Biochemist: How does a small helical protein grip a site made largely of loops, where exposed backbone and charged side chains lie among greasy patches? The target is a pyridoxamine 5'-phosphate oxidase family protein from Pseudomonadota, and the binder has 87 residues.

Target: MAKLTSQALEAWNNHDERMVLTTTSQDNAPNSIWVICAKLINDDQFVIANNAFSKTLQNINLGSRGSLLYIAPERESYQVKGTLEYHTDGPIYDDMKIWLDPKFPGKGALVLNIEEVYYGAEQVV

Starting binder: HESEAEREIYELFDMVMNVLRQMSGGSPEEIQEALRELMITGELSAEQQQMLRELIQRIGSGELATSEQAQAALRELAERYLRELQQ

A model of the two together, with the target as the first chain:
């Protein structure tokens, strides 16, 4: 597992509310959705709440990798790519239900395990 | 058992009812914003989006001033959508 660089972490700590999560189908069709409920764990995993996934969940269940795109002040844009794990119970799920604003459904916890980090076109991890 | 369309109605009902119950005492503007975030961040079907937009519009018009009124309206909307599927 890779970790965010200091710059990517600083941008994460100041990111705009809405981020983009992208998954792919088995025939490589991308599906992008907006997400707002995510937390970074140990600088090497994002946990994203499933509030209303549909095609995204289908892609996850079929083994899709994932991409999370976030932006911070001064238009600093980062893309994080990695493997996905989905949990509907257990410690990761329980922790998500603690940090997630209770108004959100939080049907499951999607883990993105960081493998690659991009600053625009430049791969920095 | 239930059709995909019926399941979609029940799923939206449960999601929105949870938001509304957690926002007891919230202002109409706060409730609308939470529901709009669900619209934006969700992968909702066309029927689910239509049902949610109707609720948001009724809050914005002043018809529904409280979470409790929105909850009652949501029940009415879900019942109507279910009836229309059976016709």
């Amino acid at each position: 597992m890779a970790k965010l660089t200091s710059q990517a972490l600083e941008a994460w700590n100041n990111h705009d509310e809405r981020m983009v999560l992208t998954t792919t189908s088995q025939d490589n069709a991308p599906n992008s959705i907006w997400v707002i409920c995510a937390k970074l764990i140990n600088d090497d995993q994002f946990v994203i709440a499933n509030n209303a996934f549909s095609k995204t969940l289908q892609n996850i269940n079929l083994g899709s990798r994932g991409s999370l795109l976030y932006i911070a002040p001064e238009r600093e844009s980062y893309q994080v790519k990695g493997t996905l794990e989905y949990h509907t119970d257990g410690p990761i799920y329980d922790d998500m239900k603690i940090w997630l604003d209770p108004k959100f459904p939080g049907k499951g916890a999607l883990v993105l395990n960081i493998e690659e980090v991009y600053y625009g076109a430049e791969q920095v991890v | 058992h239930e059709s995909e369309a019926e399941r979609e109605i029940y799923e939206l009902f449960d999601m929105v009812m949870n938001v509304l119950r957690q926002m007891s005492g919230g202002s109409p503007e706060e409730i609308q914003e939470a529901l709009r975030e669900l619209m934006i961040t969700g992968e909702l079907s066309a029927e689910q989006q239509q049902m949610l937009r109707e609720l948001i519009q009724r809050i914005g018009s002043g018809e529904l001033a409280t979470s409790e009124q929105a909850q009652a309206a949501l029940r009415e909307l879900a019942e109507r959508y279910l009836r229309e599927l059976q016709q």

Structural biologist: It has to replace the water around polar groups while covering the nonpolar ones. All the structures and outcomes here are computed, and none is measured.

Biochemist: Is V19Y/Q22F/E43S a favourable change to the starting binder?

Structural biologist: No, it is predicted to be strongly unfavourable, with no reliable pose. The binder's loop residue Glu43 originally hydrogen-bonds to the target's Asn31, Thr56 and the backbone from Ser54 to Thr56. Serine is probably too short for that, though the new helix 1 rings could also crowd the target's Lys103.

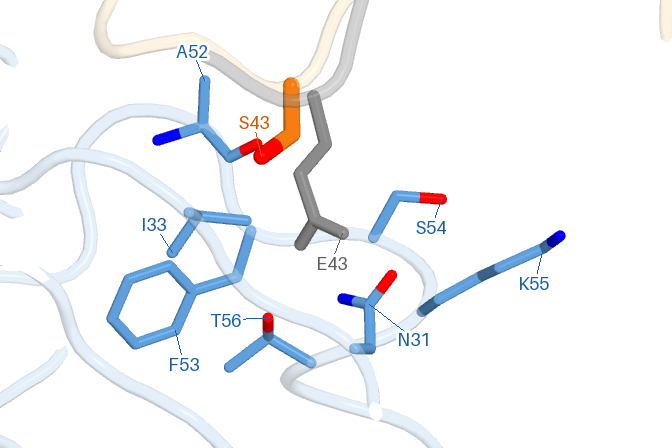
E43S laid onto the earlier pose near target Asn31 and Ala52 to Thr56, with the old side chain gray, the new orange and the target blue. These views use one predicted model apiece and draw its polar contacts as dashes; the text goes by what most predictions agree on, which may be fewer bonds.

Biochemist: What would you anticipate from E37K/E43M?

Structural biologist: A steep predicted decline, with no dependable placement. Methionine lacks Glu43's carboxylate, and on helix 2, lysine puts a positive charge where Glu37 pairs with the target's Arg18.

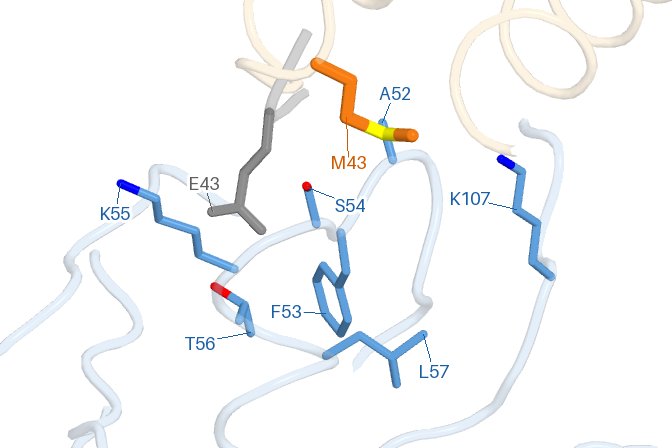
E43M overlaid on the earlier pose beside target Ala52 to Leu57.

Biochemist: Would E37F/G42A/E43Y compromise the hold?

Structural biologist: Yes, severely, according to the model, which cannot place it confidently. Both binder carboxylates give way to bulky rings, and losing Gly42 may stiffen the loop.

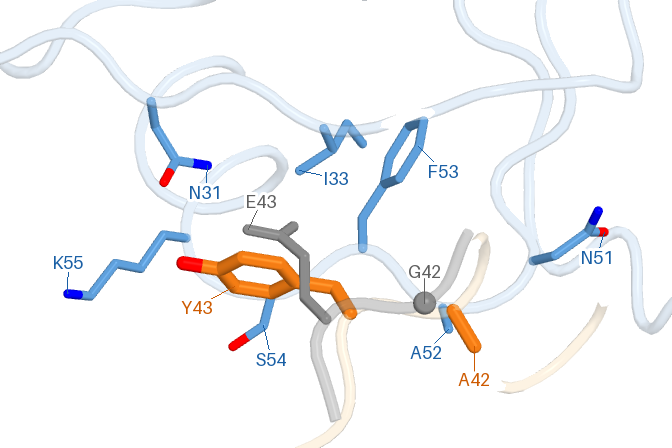
E43Y/G42A overlaid on the earlier pose near target Asn31, Ile33 and Asn51 to Lys55.

Biochemist: Does M15H/G42F enhance binding?

Structural biologist: No, predicted binding falls and the pose is uncertain. Met15, on helix 1, lies against the target's Pro105 and Lys107, which may suit a polar ring poorly. Gly42 only grazes target Ala52, but phenylalanine may disturb the loop's turn.

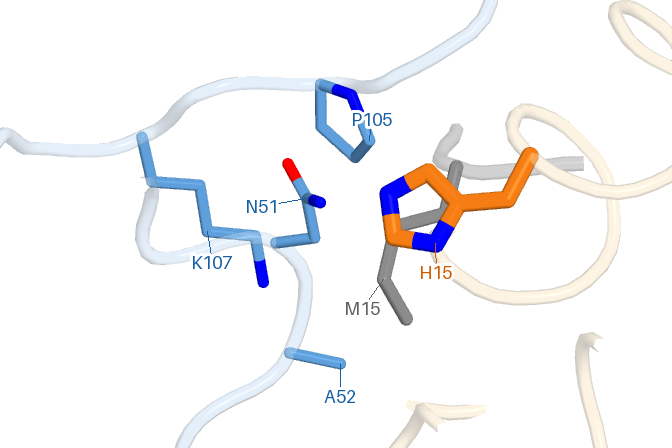
M15H near target Asn51, Ala52, Pro105 and Lys107.

Biochemist: Could you say whether N18E/G42S/L44E is favourable?

Structural biologist: It is computed to be highly unfavourable, without a settled pose. Asn18 hydrogen-bonds to the target backbone at Pro102 and Lys103, and glutamate cannot donate to carbonyls. The binder loop also loses its glycine and gains a charge beside target Ala52.

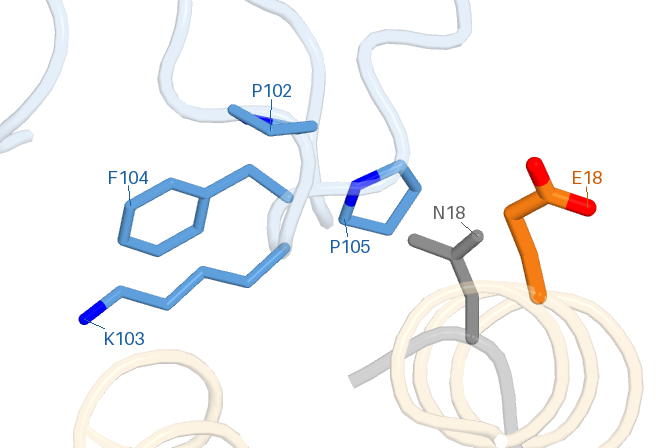
N18E beside target Pro102 to Pro105.

Biochemist: If you tried V19T/I40L, what would you expect?

Structural biologist: A predicted improvement, so this becomes the working design. Val19 only brushes the target's Lys103, whereas the similarly sized threonine hydrogen-bonds to its backbone. Leu40 covers target Arg18 and Trp34, as isoleucine does. The new bond may outweigh the loss of Asn18's backbone bonds and Met15's contact with target Lys107, but neither substitution is isolated.

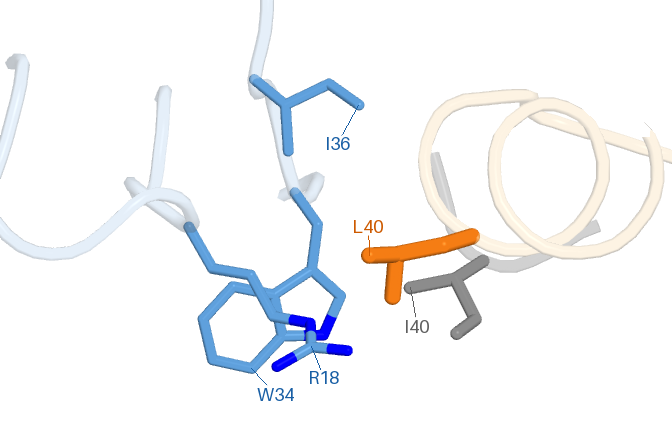
I40L beside target Arg18, Trp34 and Ile36.

Biochemist: Is Q22V/T41S/L44I likely to loosen the hold?

Structural biologist: Yes, the modelled hold weakens. Val22 keeps the contacts with target Pro102 and Lys103, and Ile44 still just skims Ala52. Ser41 keeps target Ile36 but trades Val35 for Asn51. Binder Asn18 regains a backbone bond, yet Met15 leaves target Ala52 and Leu40 leaves Trp34, so poorer packing may be the cost.

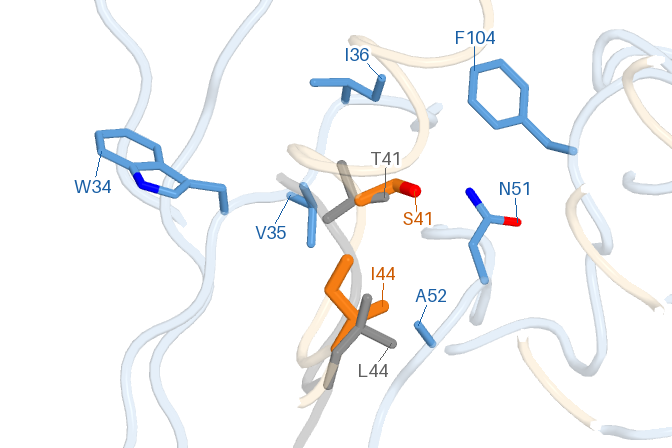
T41S/L44I near target Trp34 to Ile36, Asn51 and Ala52.

Biochemist: Does the L38F/L40Y/E43Q candidate bind better?

Structural biologist: No, predicted binding drops sharply, leaving no trustworthy pose. Glutamine keeps Glu43's shape but turns an acceptor into a donor and removes the charge, probably a poor match for backbone NH groups. The larger rings might also crowd the target's Pro105 and Trp34.

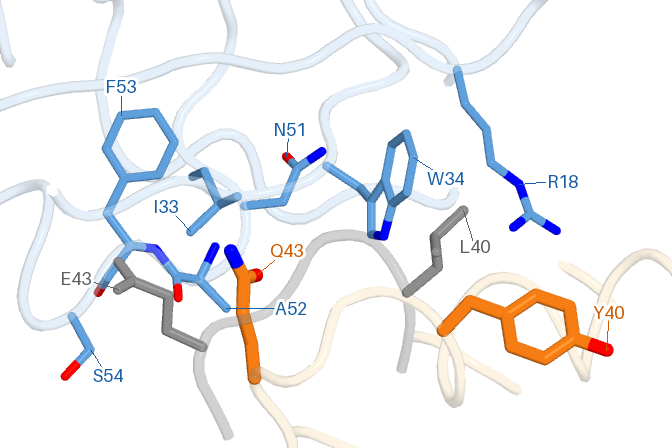
E43Q/L40Y near target Arg18, Ile33, Trp34 and Asn51 to Ser54.

Biochemist: Is L40F/G42V/E43L favourable?

Structural biologist: No, the prediction is far worse, and the docking is unresolved. Leucine cannot make Glu43's side-chain hydrogen bonds. Branched Val42 may strain the loop, and Phe40 needs more room against the target's Arg18 and Trp34.

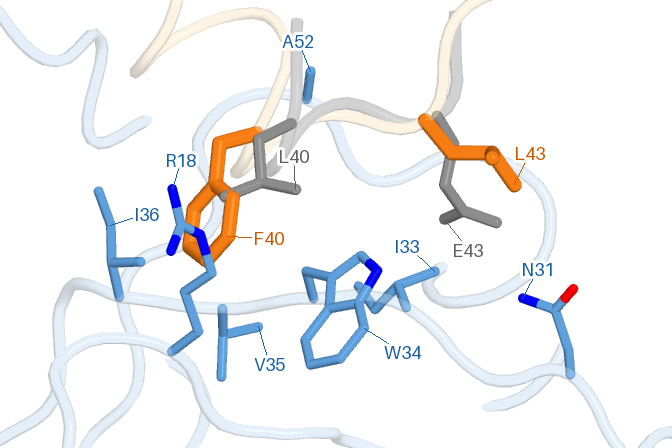
E43L/L40F overlaid on the earlier pose near target Arg18, Asn31 and Ile33 to Ile36.

Biochemist: What do you anticipate for E8R/N18H/Q22M?

Structural biologist: A computed improvement, and all three substitutions enter the working design. Arg8 hydrogen-bonds to the target's Ser54, where Glu8 has no lasting contact. His18 bonds to the backbone of target Pro102 and Phe104, while Asn18 has only a glancing contact. Met22 offers Pro102 and Lys103 a greasier surface than glutamine. Any of these could contribute.

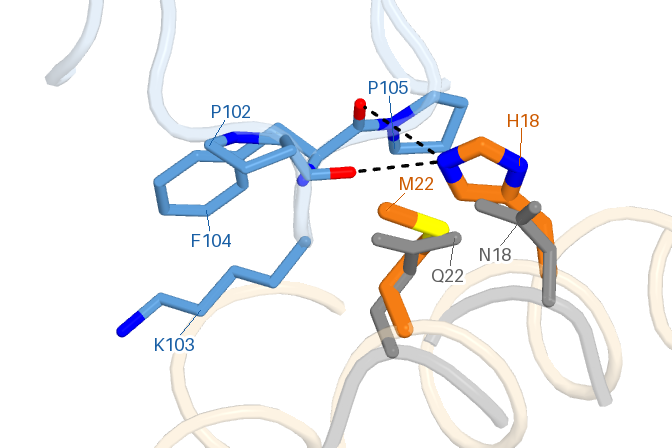
N18H/Q22M beside target Pro102 to Pro105.

Biochemist: Would E4Q/E37K/L38Y compromise the hold?

Structural biologist: Yes, the expected loss is large, with no credible pose. Glu37 now pairs with the target's Lys103, which lysine would presumably repel. Glu4 makes no persistent contact and Leu38 only brushes target Phe104 and Pro105, so contacts say little about those substitutions.

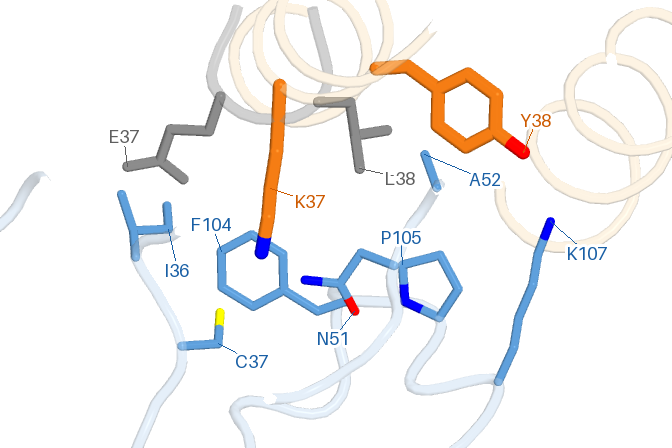
E37K/L38Y overlaid on the earlier pose near target Ile36, Phe104 and Pro105.

Biochemist: Does M15I/G26E enhance binding?

Structural biologist: Yes, in the prediction, and both are kept. Ile15 preserves nonpolar contact with the target's Ala52 and exchanges Pro105 for Lys107. Binder Glu37 leaves target Lys103 and Phe104 to pair with Arg18 again. Loop position 26 has no stable target contact either way, and the source of the gain is unclear.

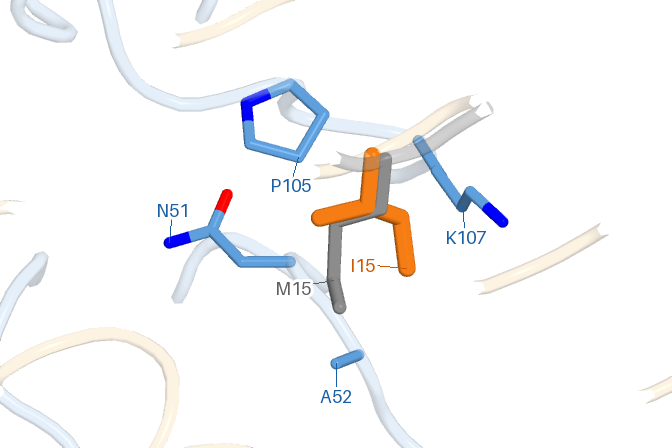
M15I near target Asn51, Ala52, Pro105 and Lys107.

Biochemist: Would you call I15Q/G42L/E43L favourable?

Structural biologist: No, it is modelled as very unfavourable, with no convincing pose. Leu43 would leave the target's loop without its polar partner, Leu42 removes glycine's flexibility, and Gln15 brings an amide to a nonpolar contact.

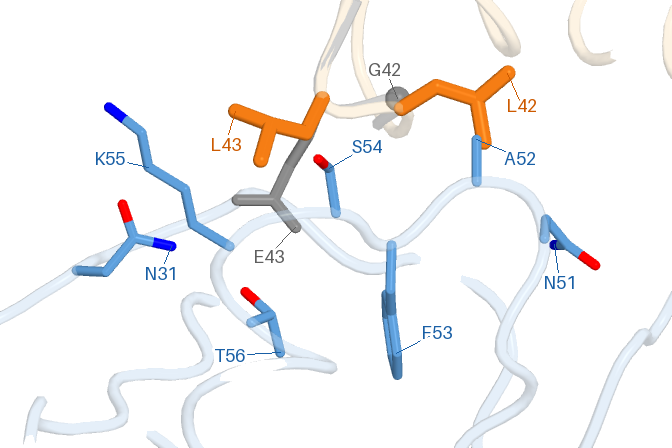
E43L/G42L overlaid on the earlier pose near target Asn31 and Asn51 to Thr56.

Biochemist: What would you expect of E37K/E43Q?

Structural biologist: A large predicted decline, with no secure placement. Glu37's salt bridge to target Arg18 becomes impossible, and the charge facing target Ser54 to Thr56 disappears. Their effects cannot be separated.

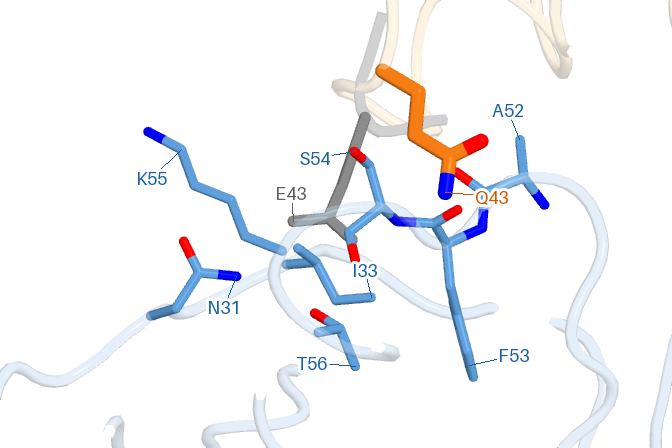
E43Q overlaid on the earlier pose near target Asn31, Ile33 and Ala52 to Thr56.

Biochemist: Would L38Y/L44F compromise the hold?

Structural biologist: Unlikely; the predicted hold tightens, making this the working design. Phe44 rests against the target's Ala52, which leucine only grazes. Tyr38 lightly reaches target Asn51 and Lys103 to Pro105, where Leu38 has no regular contact. Binder Glu11 gains a salt bridge to target Lys107 as Ile15 leaves it, and His18 settles against Phe104. Tyrosine is evidently tolerable here, which points toward E37K in the earlier E4Q/E37K/L38Y decline.

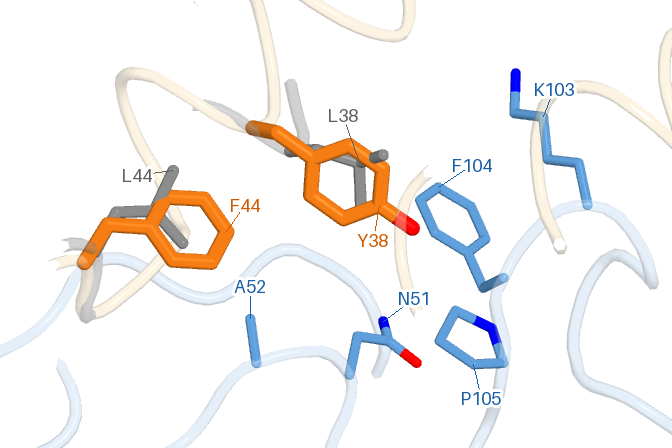
L38Y/L44F near target Asn51, Ala52 and Lys103 to Pro105.

Biochemist: Does R21P/E37K/Q71E improve binding?

Structural biologist: No, computed binding is much reduced. Lys37 stays on target Ile36 but pairs with Glu17 instead of Arg18. Binder positions 21 and 71 lie off the interface, yet proline may distort helix 1: Ile15, His18 and Met23 lose their packing on target Ala52, Phe104 and Lys103, respectively. New contacts with target Pro105 and Lys55 apparently do not compensate.

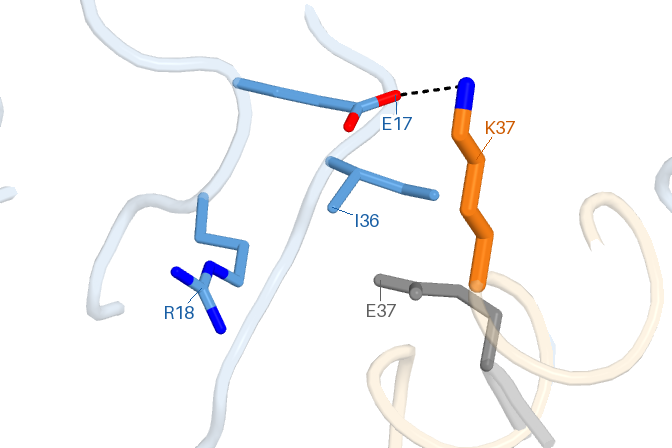
E37K beside target Glu17, Arg18 and Ile36.

Biochemist: Which design comes out best?

Structural biologist: The one carrying E8R/M15I/N18H/V19T/Q22M/G26E/L38Y/I40L/L44F. It is predicted to bind far better than the start, with a confidently modelled interface.

Its sequence: HESEAERRIYELFDIVMHTLRMMSGESPEEIQEALREYMLTGEFSAEQQQMLRELIQRIGSGELATSEQAQAALRELAERYLRELQQ

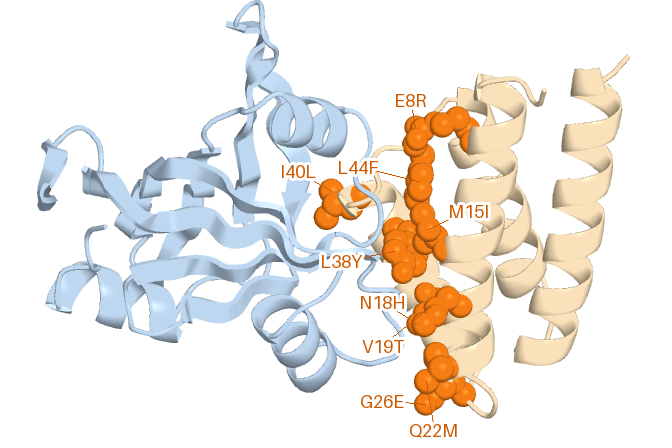
The final complex, with the target pale blue, the binder pale orange and side chains that differ from the start as orange spheres.

Biochemist: So what does this target want from a binder?

Structural biologist: The predictions favor Glu43 hydrogen-bonding to the target's Asn31 and the loop around Ser54 to Thr56, with Gly42 beside it and Glu37 paired with target Arg18. Every candidate replacing one of those binder residues fares worse, though always alongside other substitutions.

On helix 1, they favor donors such as His18 and Thr19 for the target backbone from Pro102 to Phe104, Met22 and Met23 against Lys103, and Glu11 opposite Lys107. Nonpolar Ile15 and Phe44 cover target Ala52, while Leu40 and Thr41 cover Trp34. Aromatic rings are accommodated at binder positions 38 and 44. With the same caution about combined substitutions, the predictions argue against rings at 40, polar side chains at 15 and proline within helix 1.